# Side-chain swaps in a minibinder against an efflux adaptor subunit

An arginine stands out on one strand of this binding site, a charged side chain among leucines, near a loop bearing a tyrosine, a proline and aspartates. The target is the periplasmic adaptor subunit of an RND efflux transporter from Weeksellaceae, and the sequence used may be one domain of it. Every structure and binding outcome here comes from computation, not from experiment.

Target sequence: MVVKAYFDNPSQNRKSNDKIIIPLKYVLLDYPDKRFVWIADKNNKVQRKEVNLGQLLGNDVEILGGLQIGDRIITDGYQNINPGSKVTVIN

Starting binder, a helical protein of 89 residues: SMRLLKSAWLDLTIMVQRNDVDEAVMKQLLSAYALFDESPDDKKKILDAVSDSIKAVEKAIKKNGVHMDKLFRRFLNEVKKAVKEEKNN

Computed backbone of the complex, before any changes:
Amino acid sequence: MVVKAYFDNPSQNRKSNDKIIIPLKYVLLDYPDKRFVWIADKNNKVQRKEVNLGQLLGNDVEILGGLQIGDRIITDGYQNINPGSKVTVIN
Amino acid sequence: SMRLLKSAWLDLTIMVQRNDVDEAVMKQLLSAYALFDESPDDKKKILDAVSDSIKAVEKAIKKNGVHMDKLFRRFLNEVKKAVKEEKNN
Repeated sequence: MVVKAYFDNPSQNRKSNDKIIIPLKYVLLDYPDKRFVWIADKNNKVQRKEVNLGQLLGNDVEILGGLQIGDRIITDGYQNINPGSKVTVIN
Repeated sequence: SMRLLKSAWLDLTIMVQRNDVDEAVMKQLLSAYALFDESPDDKKKILDAVSDSIKAVEKAIKKNGVHMDKLFRRFLNEVKKAVKEEKNN
């Protein structure tokens, strides 16, 4: 299964400012107030990550919890994926 | 409460963006969301903006032929319920 992913990589010289801001359009819902994203882990397996949303910044949103720098957020091709699905990530 | 309405509004905003309903409607939803922080004590202003935006969402869904699945309809109905509760509060 082929998917596209978003990876926020602001700099090779990472500073203590590790704020995670992603386009709001990548945040998913399957239940009221249960916001999540799909990620591809190191083994290209799908994981469901519940996220805590912070401030809206135009069309972007701050992530207060649930994601780490370097997580690859699945942005396309996720229509029929489930936790543990094996994926091929293209950029 | 207005907190619950704000949370439901954020959920609706996510669903509208995800379903590509209408770009102008999306901006209207984001503007209404900002009022919860900019004018927290002006309940009438917030409720009027939210109510107008709900009508705009529904009009755009019909105009643009957007398929509204059961989940999207649930989030829309939750916002409508929250608005009604705040008007009665």

That arginine is the target's R35. From the binder's helix 1, S7 hydrogen-bonds to it, L10 rests against it and D11 forms a salt bridge with it. Further along, binder I14, M15, Q17 and R18 cover the target between L24 and L29. Helix 2 sets Y33 against target L56, while helix 4 brings L71 and F75 to the loop around target Y31.

Each step makes one or two swaps in the template, the best binder so far, and is compared with it.

## Step 1: S7P and L10F

With S7P and L10F, predicted binding is far weaker. In the template, binder S7 hydrogen-bonds to target D33 and R35, and binder L10 lies against target R35, L53 and L56. The variant cannot be placed reliably, so its contacts are unknown. Proline lacks a hydroxyl and tends to distort helices, while phenylalanine may be too bulky here. Either could be responsible, and neither is kept.

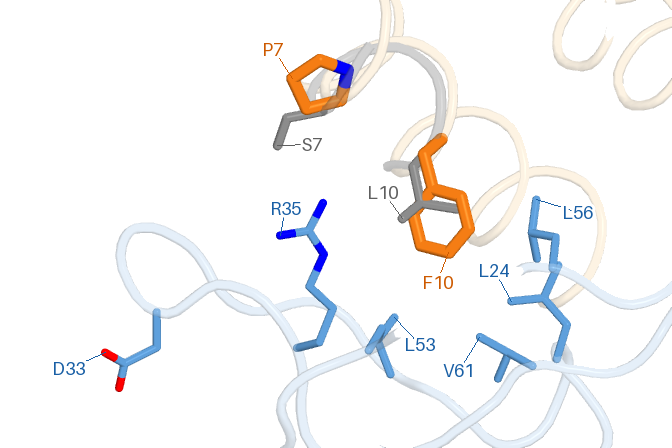
Binder swaps S7P and L10F near target D33, R35, L53 and L56, with old side chains in gray, new ones in orange and target residues in blue. Only one of the repeated predictions is pictured each time, with dashes for its possible hydrogen bonds; some don't hold up in repeat predictions, and the text doesn't count them.

## Step 2: L71R

The L71R variant is predicted to bind worse and is set aside. On helix 4, the leucine touches target D30, whereas the arginine leans on target Y31, as binder M15 now does too. On helix 1, S7 and D11 lose their hydrogen bonds to target D33, and L10 parts from target R35. The long, charged side chain may shift how the binder sits, at the expense of a different helix.

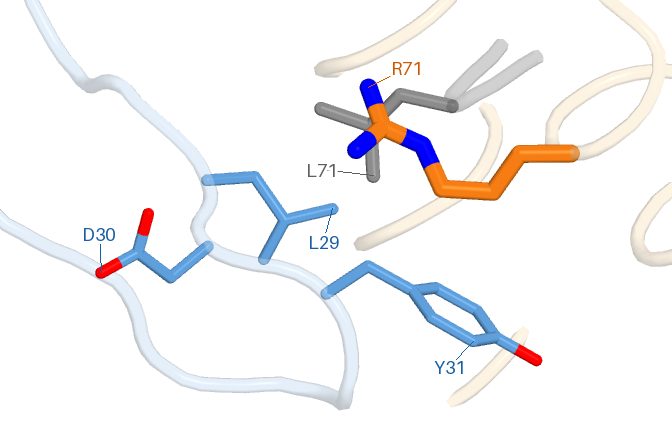
Binder swap L71R beside target L29, D30 and Y31.

## Step 3: M15F and R74L

Combining M15F with R74L lowers predicted affinity, so the template stands. At binder position 15, phenylalanine meets target L29 just as methionine did. At position 74, arginine grazed target Y31, and leucine makes no lasting contact. Binder R18 gains a hydrogen bond to target Y78, while binder S7 loses its bond to target D33. These mixed changes do not show which swap does the harm.

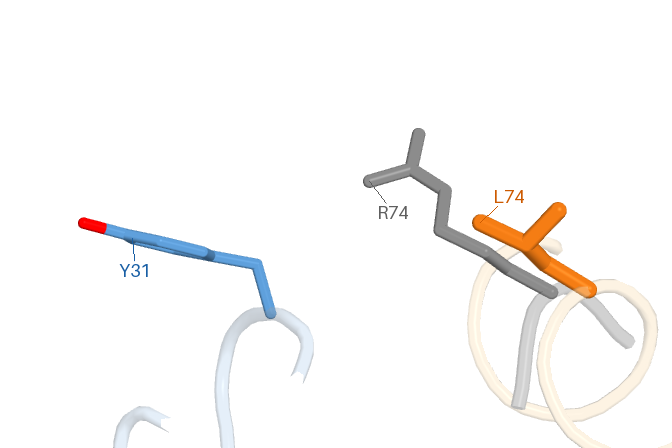
Binder swap R74L with target Y31.

## Step 4: D11E and L71F

D11E and L71F together make predicted binding much weaker, and both are dropped. Binder D11 normally touches target L29, hydrogen-bonds to the backbone of target D33 and pairs with target R35, while binder L71 meets target D30. No trustworthy arrangement emerges for the variant. Glutamate keeps the charge but adds a carbon, which may misalign the salt bridge, although the new ring at 71 could also be at fault.

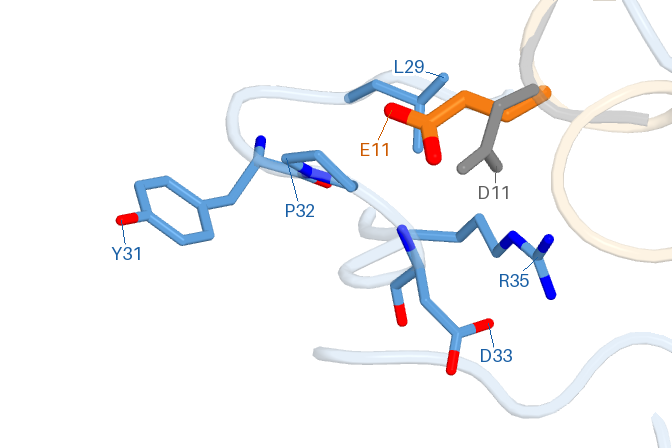
Binder swap D11E, with the variant laid onto the earlier design's pose, among target L29, Y31, P32, D33 and R35.

## Step 5: D11R and L30Q

Predicted affinity is far lower with D11R and L30Q, and the template is unchanged. The modelled complex is too uncertain to yield contacts. D11R puts a positive charge where the binder's aspartate paired with target R35, so repulsion is a plausible cause. Binder L30, on helix 2, only skims target L56, G58 and N59, which makes its swap the less likely culprit without clearing it.

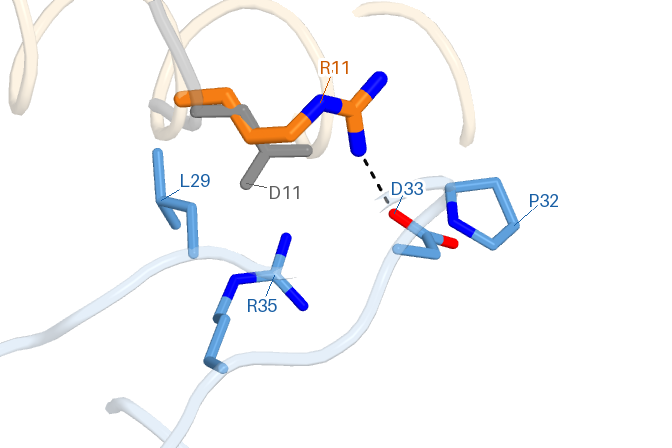
Binder swap D11R with target L29, P32, D33 and R35.

## Step 6: D11V and Q17Y

A binder carrying D11V and Q17Y is predicted to bind far worse and is discarded. It too lacks a dependable placement. Valine cannot reproduce the aspartate's salt bridge to target R35. Tyrosine replaces a glutamine that lay along target L24 and K25 and hydrogen-bonded to the K25 backbone. The three poor results at binder position 11 suggest that aspartate's charge and length both matter, though each came with a second swap.

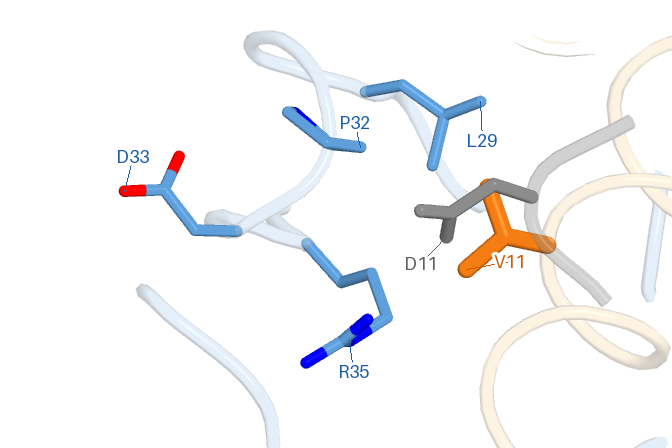
Binder swap D11V near target L29, P32, D33 and R35.

## Step 7: L10F and L71F

Pairing L10F with L71F leaves predicted binding far weaker, so both leucines stay. Binder L10 fits against target R35, L53 and L56, and binder L71 against target D30, but where the phenylalanines would sit is unresolved. Rigid rings may crowd spaces that suit leucine. Each swap has now appeared in two very poor variants, yet neither has been tested alone.

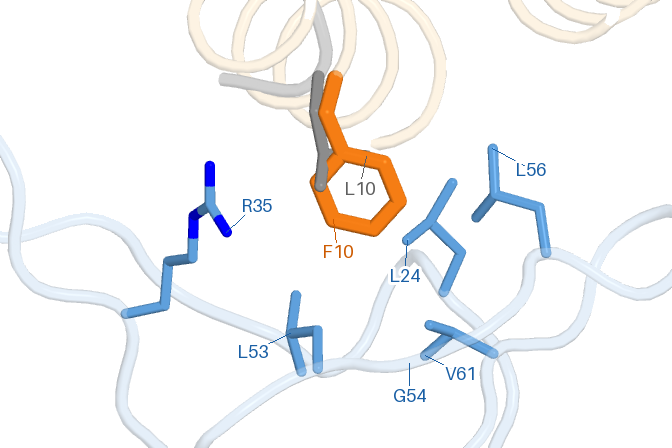
Binder swap L10F among target L24, R35, L53, G54, L56 and V61.

## Step 8: S7Q

On its own, S7Q gives lower predicted affinity, and serine is retained. The binder's serine hydrogen-bonds to target D33 and R35, whereas glutamine only brushes R35. Binder L10 also loses touch with that arginine, and binder D11 ends up near the like charge of target D33. In this template, the longer side chain seems to unsettle the surrounding polar network.

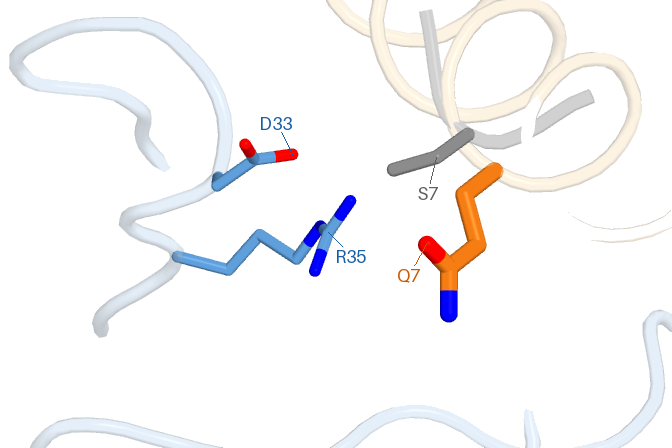
Binder swap S7Q next to target D33 and R35.

## Step 9: A8R and E78D

With A8R and E78D, the binder is predicted to bind better. Neither old residue had a steady hold on the target. Now R8, on helix 1, hydrogen-bonds to the backbone of target P32, and D78, on helix 4, both touches and hydrogen-bonds to target Y31.

Elsewhere, binder Q17 gains a hydrogen bond to target N59, and binder R18 bonds to target Y78 and the K25 backbone. Binder S7 and D11 give up their bonds to target D33, and binder L71 leaves target D30. Holding the loop from two helices may outweigh those losses, but the credit cannot be divided between the swaps. Both enter the template.

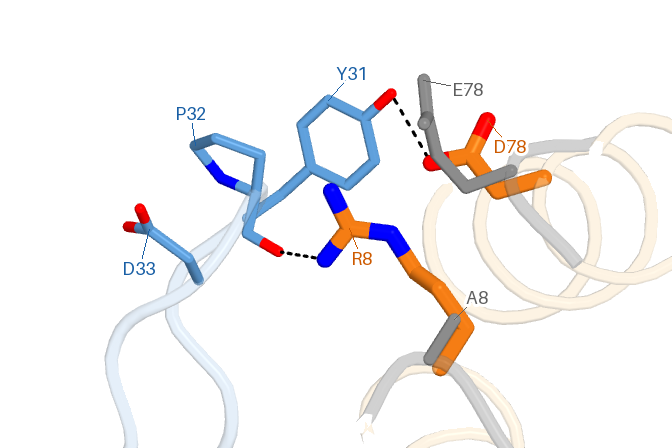
Binder swaps A8R and E78D around target Y31, P32 and D33.

## Step 10: F75V

Predicted binding is stronger after F75V, which is carried forward. The phenylalanine on helix 4 lay against target L29 and Y31, while valine makes only glancing contact with L29. Binder I14 also loses contact with target L29, and binder R8 approaches the positive charge of target R35. The contacts do not explain the gain, though a smaller side chain might leave the loop more room.

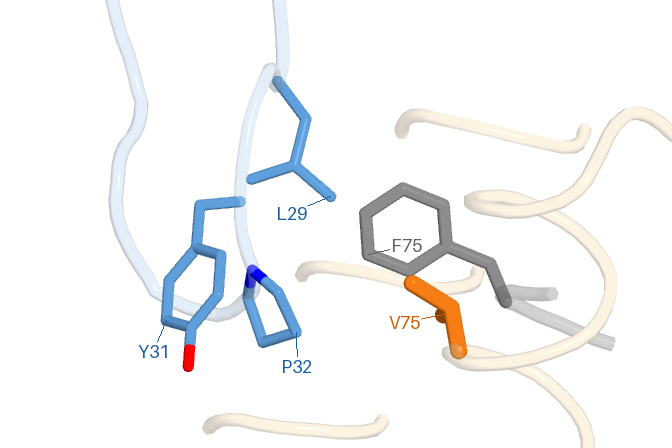
Binder swap F75V beside target L29, Y31 and P32.

## Step 11: R18L and M26Q

R18L and M26Q leave predicted affinity about the same and are not adopted. In the current template, binder R18 hydrogen-bonds to the backbone of target L29. Leucine trades that bond for nonpolar contact with target L28, and binder I14 regains target L29. Position 26, on helix 2, stays at the fringe, where methionine grazes target L24 and glutamine grazes L24 and N59. The gains and losses may simply cancel.

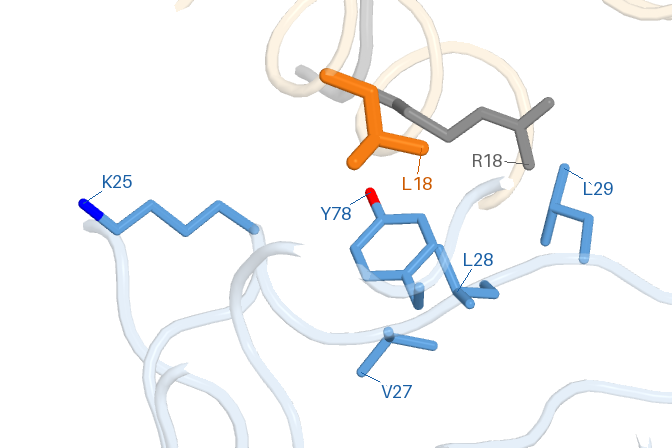
Binder swap R18L with target K25, V27, L28, L29 and Y78.

## Step 12: Q17A

Q17A brings higher predicted affinity and joins the template. By this stage the binder's glutamine merely rests against target K25, and alanine does the same. Meanwhile binder R8 gains a hydrogen bond to target Y31 and moves clear of target R35, binder I14 meets target L29, and binder R18 settles against target K25. Alanine favors helices and has no flexible side chain to immobilize, so it may supply this contact more cheaply and let its neighbours seat better.

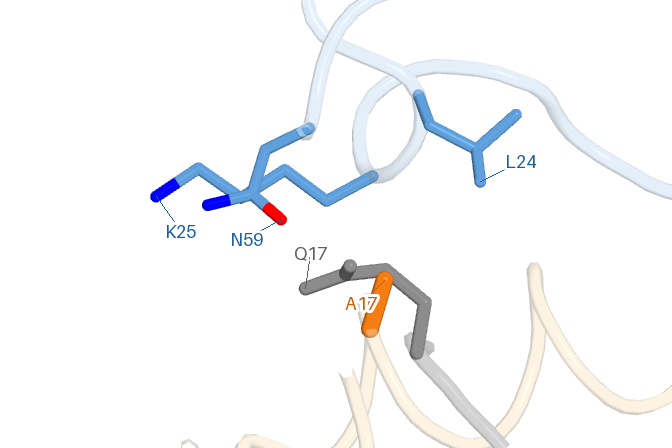
Binder swap Q17A near target L24, K25 and N59.

## Step 13: R74E

Predicted binding is essentially unchanged by R74E, so arginine remains. Both side chains lie against target Y31 from helix 4, and no other contact changes. Tolerance of a full charge reversal suggests that this contact depends little on the charged tip, perhaps using the carbon stem that both residues share.

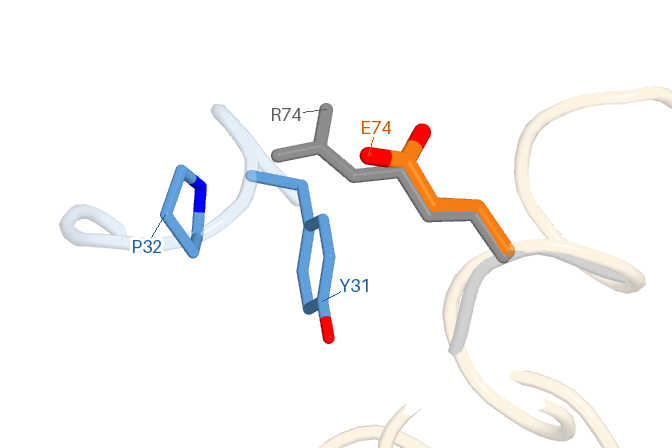
Binder swap R74E alongside target Y31 and P32.

## Step 14: S7Q

Made in the present template, S7Q is predicted to bind about equally well and is not kept. Glutamine preserves the serine's side-chain and backbone hydrogen bonds with target R35, although binder R8 draws near that like charge. The same swap was harmful in step 8, when serine also had a bond to target D33 to lose. The effect of a swap can depend on the rest of the binder.

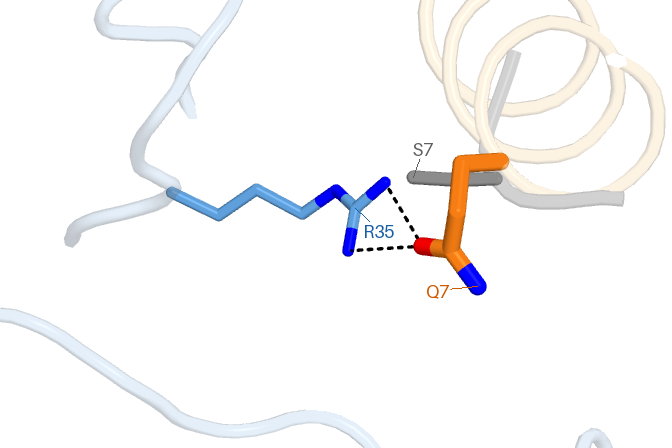
Binder swap S7Q with target R35.

## Step 15: A17W and D78F

The variant with A17W and D78F is predicted to bind worse, and the template holds. Tryptophan extends the alanine's contact with target K25 to L24 and N59. Phenylalanine touches target P32 but gives up the aspartate's hydrogen bond and contact with target Y31. Binder R8 and D11 also let go of that tyrosine, while earlier contacts with target D30 and D33 return. The loosened hold on Y31 is a likely cause, but bulk at binder position 17 may contribute.

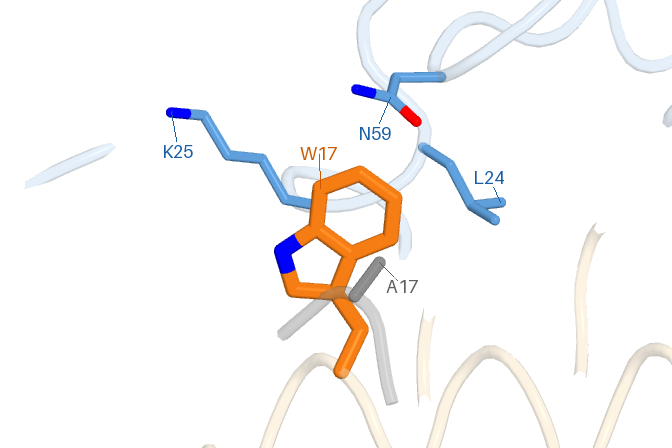
Binder swap A17W beside target L24, K25 and N59.

## Step 16: L30N

Predicted affinity holds about level with L30N, so leucine stays. On helix 2, the leucine touches target G58. Asparagine keeps that contact, reaches target L56 and hydrogen-bonds to the G58 backbone. Binder T13, A17 and R18 add contacts with target L56, L24 and the V27 backbone, respectively. The extra contacts bring no clear benefit, possibly because an amide must shed water to form its new bond.

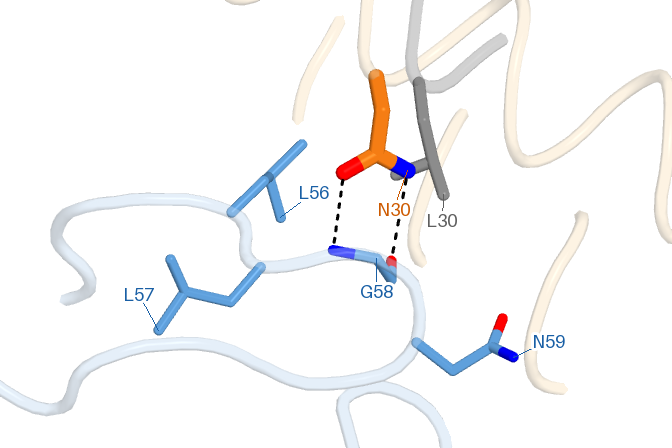
Binder swap L30N along target L56, L57, G58 and N59.

## Step 17: L10V

L10V makes little difference to predicted binding and is left out. The binder's leucine spans target R35, L53 and L56, while the shorter valine reaches only L56. In possible compensation, binder T13 meets target L56, and binder Y33 hydrogen-bonds to target Q55 and the L56 backbone. A smaller aliphatic residue appears to be tolerated here.

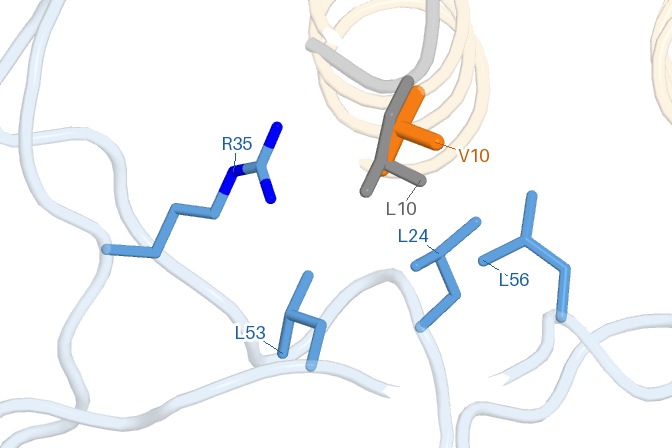
Binder swap L10V among target L24, R35, L53 and L56.

## The best design

The best design overall is the template from step 12, carrying A8R, Q17A, F75V and E78D. Its predicted binding is far stronger than that of the starting binder, and its interface is modelled with confidence.

Final sequence: SMRLLKSRWLDLTIMVARNDVDEAVMKQLLSAYALFDESPDDKKKILDAVSDSIKAVEKAIKKNGVHMDKLFRRVLNDVKKAVKEEKNN

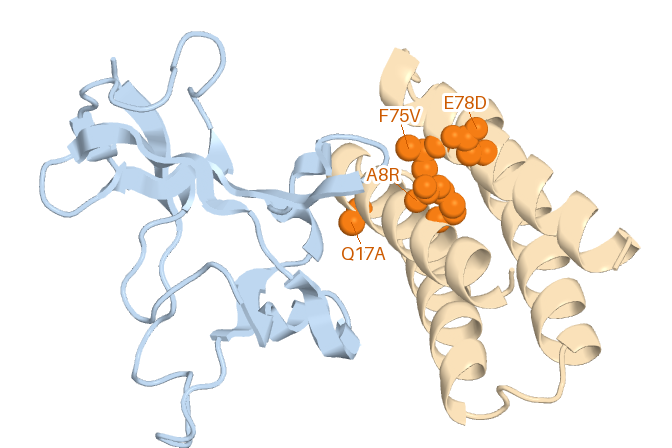
The whole final complex, with the target in pale blue, the binder in pale orange and the side chains that differ from the start as orange spheres.

## What this target wants from a binder

At target R35, the predictions favor an aspartate at binder position 11 for the salt bridge, supported by a hydrogen-bonding residue at 7. Serine serves throughout, while glutamine matches it only in the later template. Beside this polar cluster they favor nonpolar side chains, with binder L10 against target L53 and L56, I14 against target L24, V27 and L29, M15 against target L29, and Y33 against target L56. Positions 14 and 33 were never varied, so their roles rest on contacts alone.

The predictions also favor surrounding target Y31. Binder R8 and D78, introduced together, hydrogen-bond to it, while D11, L71, R74 and V75 lie against it. Small side chains are preferred at binder positions 17 and 75, and positions 18, 26, 30 and 74 each tolerate at least one quite different residue.

The predictions argue against arginine at 71. With the caution that these swaps came in pairs, they also argue against replacing D11, proline at 7, M15F with R74L, and aromatic rings at 10, 17, 71 or 78. Added bulk or extra contacts do not by themselves raise predicted affinity for this target.